A nanobody against an anti-sigma factor antagonist

An aspartate on a helix of our target, an anti-sigma factor antagonist, placed a negative charge right beside a hydrophobic patch and the open edge of a beta strand. That was where our starting nanobody sat. The structures were all predicted, and every outcome came from scoring those modelled interfaces, with nothing measured.

Here is the target: MTFSLNVENESPSRTTLHLHGRLDAQTFNEFDLAMLDVLPGLPEGGTVVLDLSALAYISSAGLRSIAKIRRTMRARNGHTLLLNPQPQVRKVFDIVKAVPLNEVFANAQELDEYLDHMQRQITGDEPASHS

And here is the starting nanobody: EVQLVESGGGVVQPGGSLRLSCAASGFTLSSHDLYWYRQAAGIERELIASILYNVLIRYVDSVKGRFTISRDNSENTMYLQMNSLRAEDTGLYYCAALPIGLKGPEPLEKYGYWGQGTLVTVSS

Modelled complex:
């Protein structure tokens, strides 16, 4: 349930964000607000790096937040790099690339139930009774 | 009624560790941006660590890798874990809180809640 990130300014044009915990429907708004604070600090053409090594979980809301970052950086001729996702988070990214989600899932809740199940199976957690 | 109370300060040898606590009453920490400041003798207060928007953690370079800010919502308490302490870390440590989204010039100085400070002495 807990989410946090910390900022490392590696150079004037490169900032690394270390994500910890869960990026989901309960945390994505706070993440998005934090990005409005962080991203303007990069110059035109700069690079933001998302270190996902401590990110344990991502939902469709989290995917949309990352997409917003990518759009923001593209508009400024910059780059977004995603590094070191844990296996369950990598699986989510693989699913998004491989599956036309709007043709398979009727709504965000159905998608998130599927993503939650897949991530829990990889981490070894008991499947949640999603209510 | 609204209060921040620091604790955990003390005297420690160089290389030692301390954990500071900042207990809030009268408001919920999760609705506020949270800060640790310190003040050495003859110097203005220095922001050393913060949690913004509940999620964004920042440190001043001099404490990165040694200090860790955190919070426990069930206890409505913020913490500062201080490891590998040095003589230059000596000072009064204050916690502060500011409602998220409050704007204006110097909003923390004008509208923030501040604790009384807890003294940390690192003596060789």
């Amino acid at each position: 349930m807990t989410f946090s990130l910390n900022v490392e300014n590696e150079s004037p044009s490169r900032t690394t964000l270390h994500l910890h915990g869960r990026l989901d429907a309960q945390t994505f708004n706070e993440f998005d607000l934090a990005m409005l604070d962080v991203l303007p600090g990069l110059p035109e053409g700069g690079t933001v790096v998302l270190d996902l090594s401590a990110l344990a979980y991502i939902s469709s809301a989290g995917l949309r937040s990352i997409a917003k970052i990518r759009r923001t950086m593209r508009a400024r001729n910059g780059h977004t790099l995603l590094l070191n996702p844990q296996p369950q988070v990598r699986k989510v990214f693989d699913i998004v690339k491989a599956v036309p989600l709007n043709e398979v899932f009727a709504n965000a809740q159905e998608l998130d139930e599927y993503l939650d199940h897949m991530q829990r199976q990889i981490t070894g957690d008991e499947p949640a009774s999603h209510s | 009624e609204v209060q921040l109370v620091e604790s955990g300060g003390g005297v420690v040898q160089p290389g030692g560790s301390l954990r500071l606590s900042c207990a809030a009453s009268g408001f919920t920490l999760s609705s506020h941006d949270l800060y640790w400041y310190r003040q050495a003798a003859g110097i203005e207060r220095e922001l050393i660590a913060s949690i913004l928007y509940n999620v964004l953690i920042r440190y001043v370079d001099s404490v990165k890798g040694r200090f860790t800010i955190s919070r426990d919502n069930s206890e409505n308490t913020m913490y500062l874990q201080m490891n590998s302490l040095r003589a230059e870390d000596t000072g009064l440590y204050y916690c502060a809180a500011l409602p998220i989204g409050l704007k204006g010039p110097e909003p923390l100085e004008k509208y923030g809640y501040w604790g009384q400070g807890t003294l940390v002495t690192v003596s060789s």

Residues are numbered sequentially along each chain, without an antibody scheme. The binder met the target through CDR2. Its Tyr53 and Arg58 reached that aspartate, Asp37, while its Val55 and Ile57 paired backbone to backbone with the target's strand. Each mutant was made from the best design so far, which I'll call the parent.

We began with Tyr53Met. The binder's tyrosine had rested against Leu33, Ala34 and Asp37 on the target's helix and hydrogen-bonded to Asp37. The mutant was far inferior by the score, and it could not be placed reliably on the target. Methionine has neither a flat ring nor a hydroxyl, so it probably gave up the packing and the hydrogen bond together.

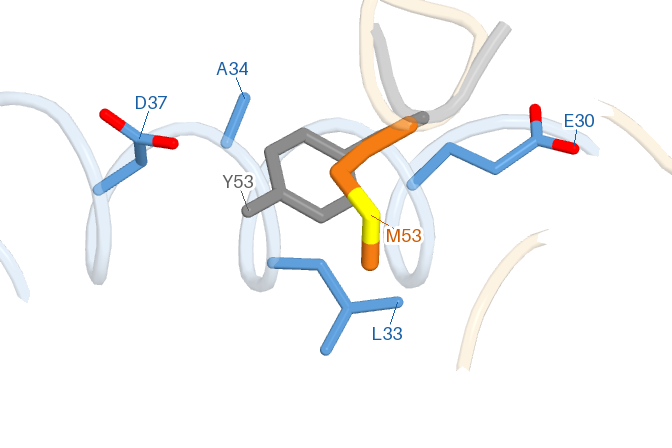
Tyr53Met is laid onto the parent's pose, with the old side chain gray, the new one orange, and target Glu30, Leu33, Ala34 and Asp37 blue. Here and below, any dashes link polar atoms that lie close in one sampled model; the text follows the consensus of the predictions, so the two can differ.

Leu56Val shortened a binder side chain that touched both Leu5 on the target's strand and Ala34, Asp37 and Val38 on its helix. By the score, this was far inferior to the parent. No dependable binding arrangement emerged. Valine is still hydrophobic, but it likely lacked the reach to fill the space between strand and helix.

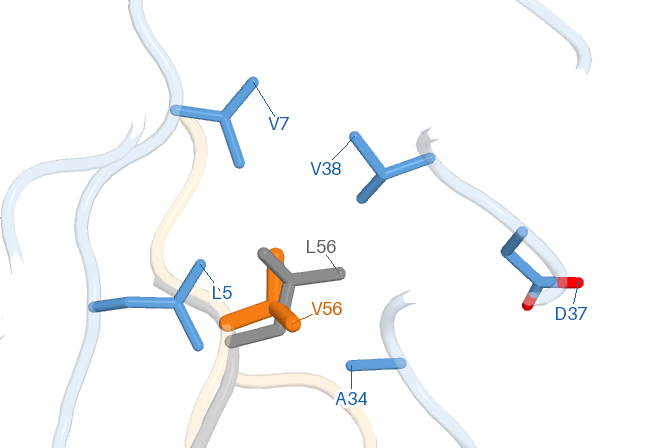
Leu56Val is shown with target Leu5, Val7, Ala34, Asp37 and Val38.

Over in CDR3, Leu102Ser replaced a leucine that had no consistent contact with the target. This mutant was superior by the score and became the parent. The serine made no lasting contact either, so the interface contacts don't explain the gain.

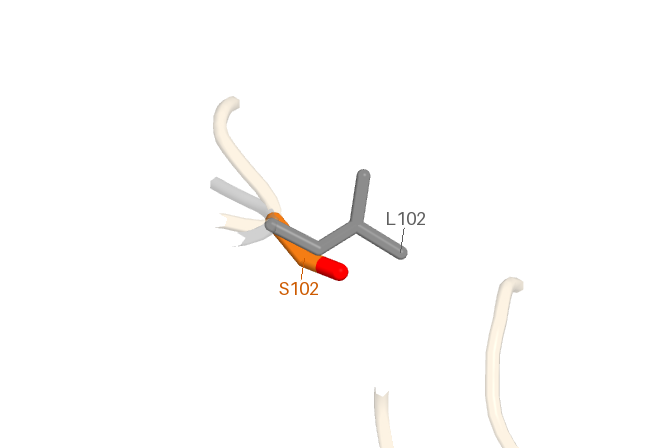
Leu102Ser is shown with no target residue near enough to draw.

Back in CDR2, Asn54Lys changed a residue that lay against the target's Glu30 and hydrogen-bonded to it. The score was essentially level, and the parent stayed. Lysine still touched Glu30, but without the hydrogen bond or a salt bridge, and the binder's Arg71 lost contact with target Met1. Apparently that hydrogen bond was dispensable, and an opposite charge nearby was not enough to help.

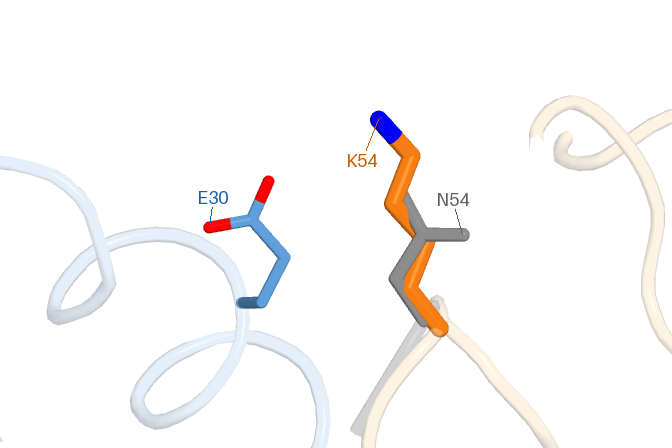
Asn54Lys appears beside target Glu30.

Val55Met lengthened the neighbouring residue, which nestled against the target's Phe3, Leu5 and Glu30 and shared a backbone hydrogen bond with Leu5. It proved far inferior by the score. The prediction gave no trustworthy pose, perhaps because a long, flexible side chain could not fit where the compact valine had supported the strand pairing.

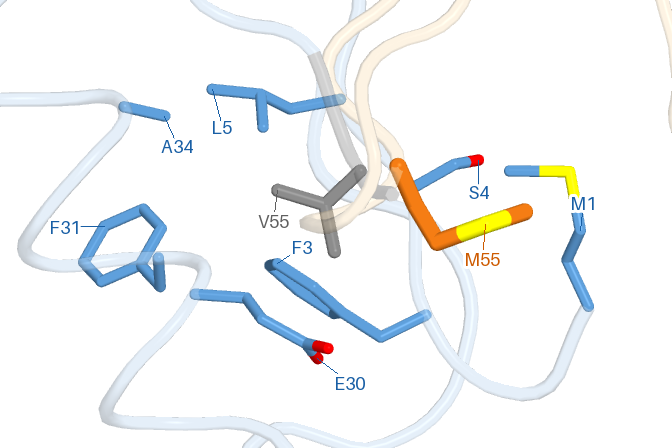
Val55Met is overlaid on the parent's pose, among target residues including Phe3, Leu5, Glu30 and Phe31.

Ile57Leu moved a branch in a binder residue that touched target Asn6 and bonded through its backbone to Leu5. The score rated this mutant superior, and the swap was carried forward with Ser102. Leucine kept those interactions and added packing against Ser4 and Leu5, so its shape seemed to lie better along the target's strand.

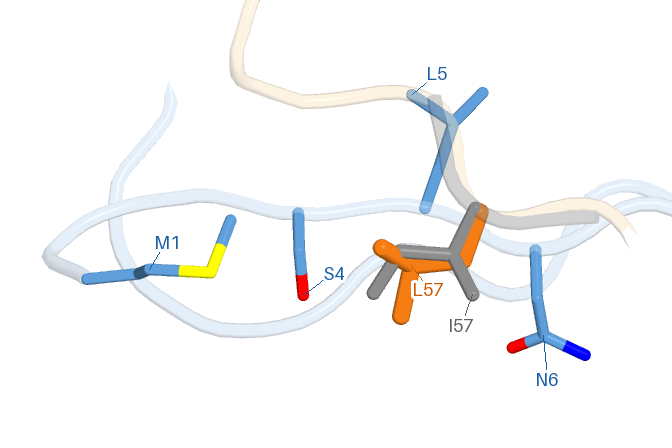
Ile57Leu is shown with target Met1, Ser4, Leu5 and Asn6.

Leu52Tyr put an aromatic ring where the binder's leucine only grazed target Asp37. The result was far inferior by the score. The new tyrosine found no steady partner, and the binder's Tyr53 lost its hydrogen bond to Asp37. The bulky ring may have disturbed the way its neighbour sat on the helix.

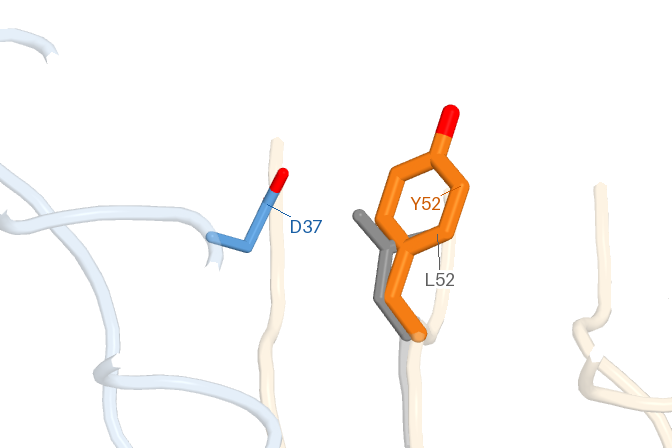
Leu52Tyr appears with target Asp37.

Val55Gly removed the binder side chain that contacted the target's Phe3, Leu5 and Glu30. By the score it was far inferior, and the complex had no convincing geometry. Glycine can still make backbone hydrogen bonds, but it presumably left a hollow and loosened the segment that had to pair with the target.

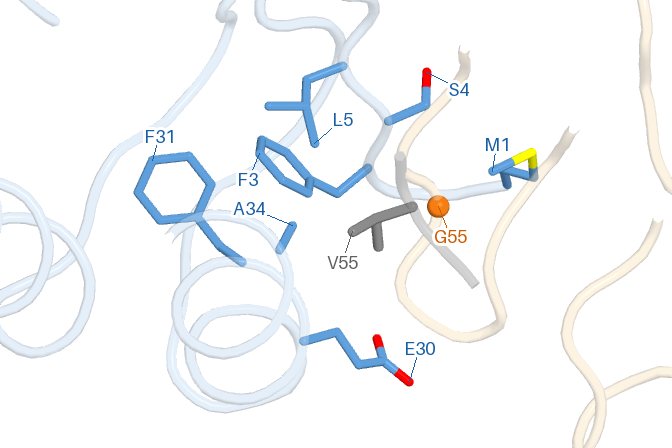
Val55Gly is laid onto the parent's pose, near target residues including Phe3, Leu5 and Glu30.

In CDR1, Ser30Asp added a negative charge at a position with no regular target contact. The mutant scored about the same as the parent and was not kept. The aspartate also stayed out of the interface, which probably explains why it mattered so little.

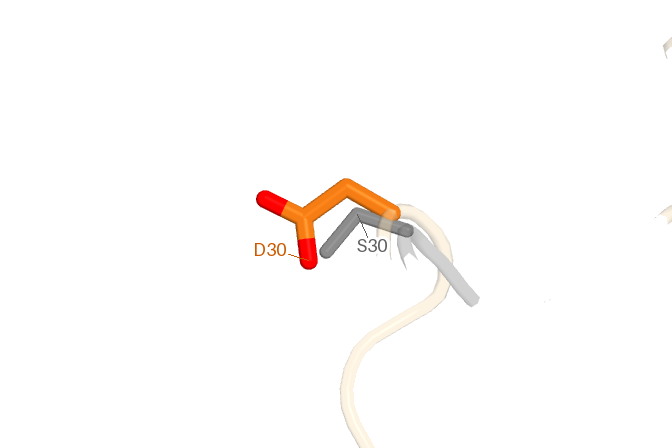
Ser30Asp is shown without target residues, none being close enough.

Leu57Met exchanged the binder leucine lying along target Ser4, Leu5 and Asn6 for an unbranched side chain. This one came out inferior by the score. Methionine held the backbone bond to Leu5 and touched Met1, Ser4 and Asn6, but it no longer packed against Leu5. Reaching the end of the target's chain was apparently a poor trade for that fit.

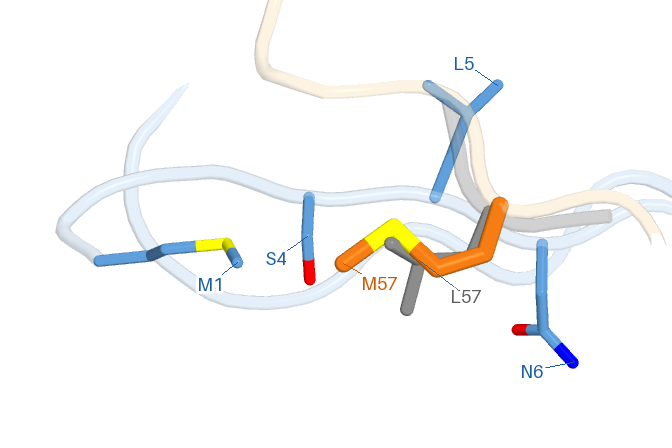
Leu57Met is drawn with target Met1, Ser4, Leu5 and Asn6.

Leu52Lys put a positive charge in place of the binder leucine that just brushed target Asp37. It was far superior by the score and joined Leu57 and Ser102 in the parent. The lysine formed a salt bridge with Asp37. Elsewhere, the binder's Arg58 gained contact with target Val7, while its Arg71 left Met1. A slender, charged side chain likely suited this spot because it could engage the carboxylate in a way that neither leucine nor tyrosine had.

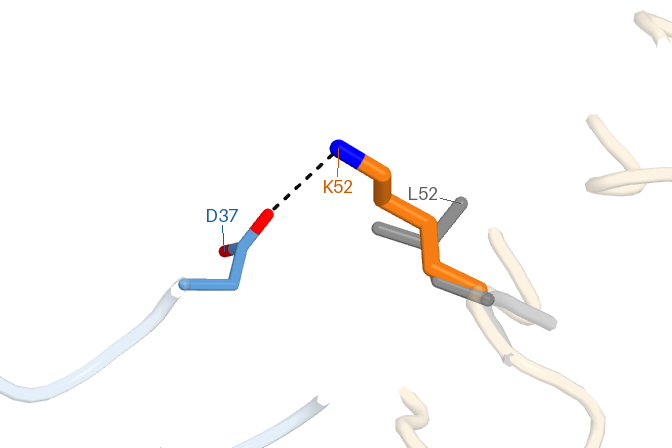
Leu52Lys is shown beside target Asp37.

Tyr53Asn placed a small polar residue where the binder's ring covered target Leu33 and Ala34 and hydrogen-bonded to Asp37. Against the new parent, it was far inferior by the score. Asparagine made only glancing contact with Glu30, Leu33, Ala34 and Asp37. Taken with the methionine result, this suggested that the position needed tyrosine's combination of broad surface and polar tip.

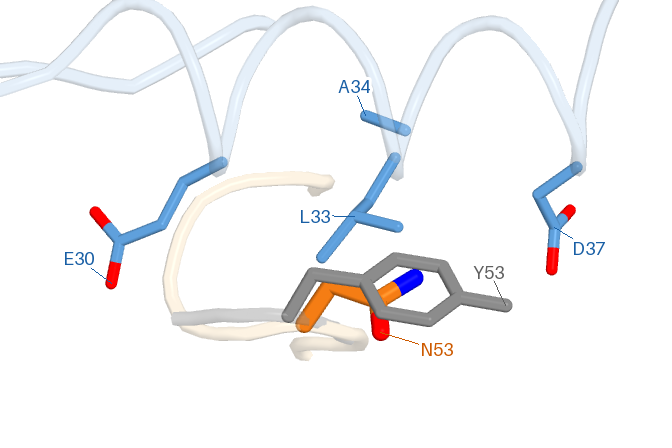
Tyr53Asn appears with target Glu30, Leu33, Ala34 and Asp37.

Val55Tyr brought a large ring into the binder valine's place against target Phe3, Leu5 and Glu30. The score judged it far inferior, and its position on the target was left uncertain. Since methionine, glycine and tyrosine had all fared badly, the likely requirement was a small hydrophobic side chain with valine's preference for strands.

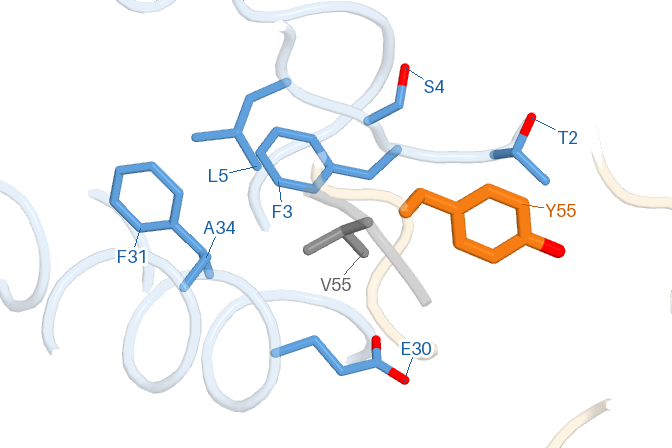
Val55Tyr is superimposed on the parent's pose, with target residues including Phe3, Leu5, Glu30 and Ala34.

Leu57Met was then tried with Lys52 present. In this parent, the binder's leucine packed against target Ser4 and Leu5 and made backbone bonds to Leu5 and Val7. The mutant was again inferior by the score. The backbone bonds survived, but the side chain touched Asn6 in place of Ser4 and Leu5. Lost packing on Leu5 was common to both attempts, making it a plausible cause.

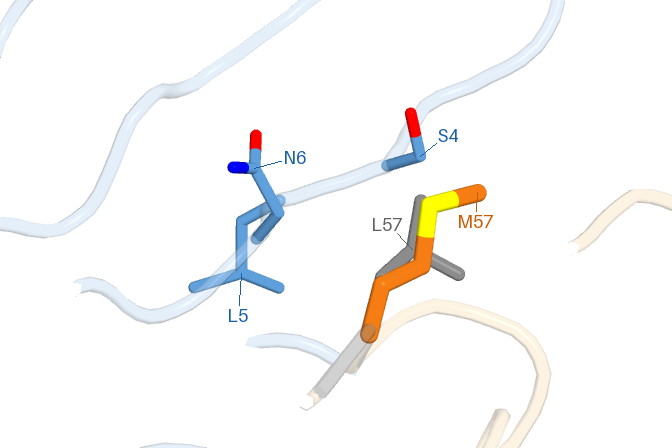
Leu57Met is shown with target Ser4, Leu5 and Asn6.

Tyr59Ser trimmed away a ring at the end of the binder's CDR2 that leaned on target Asn6. That made the design inferior by the score. Serine had no persistent contact, and the binder's Leu57 also lost its packing against target Leu5. The tyrosine may therefore have both covered Asn6 and steadied the neighbouring stretch.

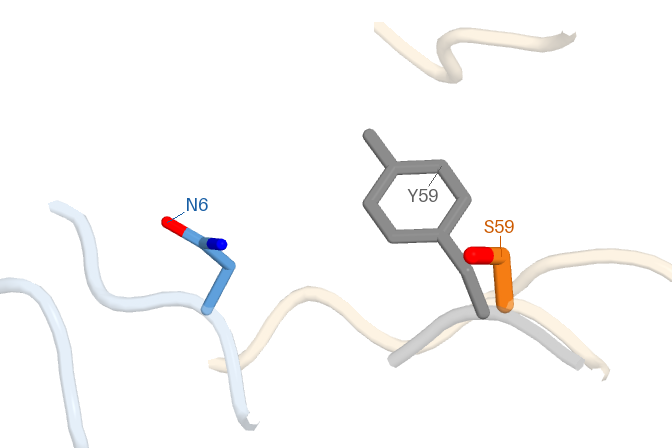
Tyr59Ser appears beside target Asn6.

Tyr59Trp enlarged that same ring next to target Asn6. By the score, the mutant was far inferior. Tryptophan only skimmed Met118 and Gln121, near the other end of the target's sequence. Target Val7 meanwhile lost its packing with the binder's Leu56 and Arg58 and its backbone bond to Leu57. The larger ring probably shifted the binder and opened that end of the strand pairing.

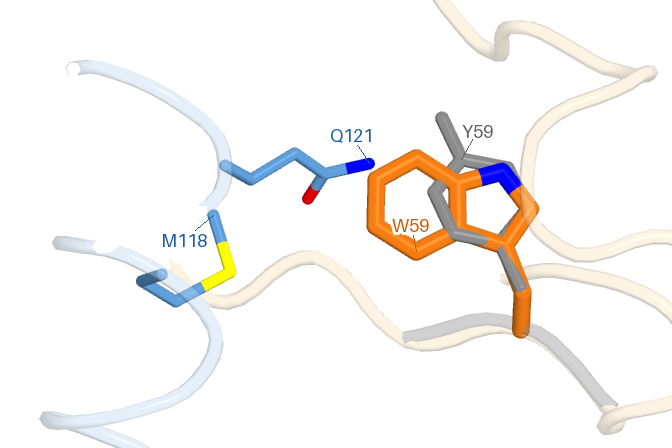
Tyr59Trp is shown with the parent laid onto the new pose, alongside target Met118 and Gln121.

The best design overall thus carried Leu52Lys, Ile57Leu and Leu102Ser. It was far superior to the starting nanobody by the score, and its interface was predicted with confidence.

Here is its sequence: EVQLVESGGGVVQPGGSLRLSCAASGFTLSSHDLYWYRQAAGIERELIASIKYNVLLRYVDSVKGRFTISRDNSENTMYLQMNSLRAEDTGLYYCAALPIGSKGPEPLEKYGYWGQGTLVTVSS

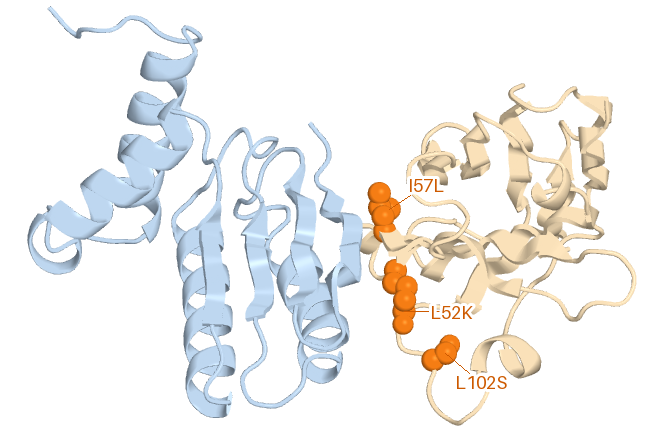
The whole final complex has the target in pale blue and the binder in pale orange, with the changed side chains Lys52, Leu57 and Ser102 as orange spheres.

So what did this target want from a binder? The predictions favored a CDR2 that paired with the target's strand while gripping the adjacent helix. Along the strand, that meant backbone bonds to target Leu5 and Val7, supported by a compact valine at binder position 55, leucine at 57 and tyrosine at 59. Between strand and helix, position 56 needed leucine's hydrophobic reach. On the helix, the predictions favored surrounding target Asp37 with salt bridges from the binder's Lys52 and Arg58 and a hydrogen bond from its Tyr53, although Arg58 itself was never varied.

Binder positions 30 and 54 tolerated the swaps tried, and serine was preferred at 102 for reasons the contacts did not reveal. For predicted binding, the things to avoid were losing the ring at 53, shortening 56, resizing 55 or 59 in either direction, and placing tyrosine at 52 or methionine at 57.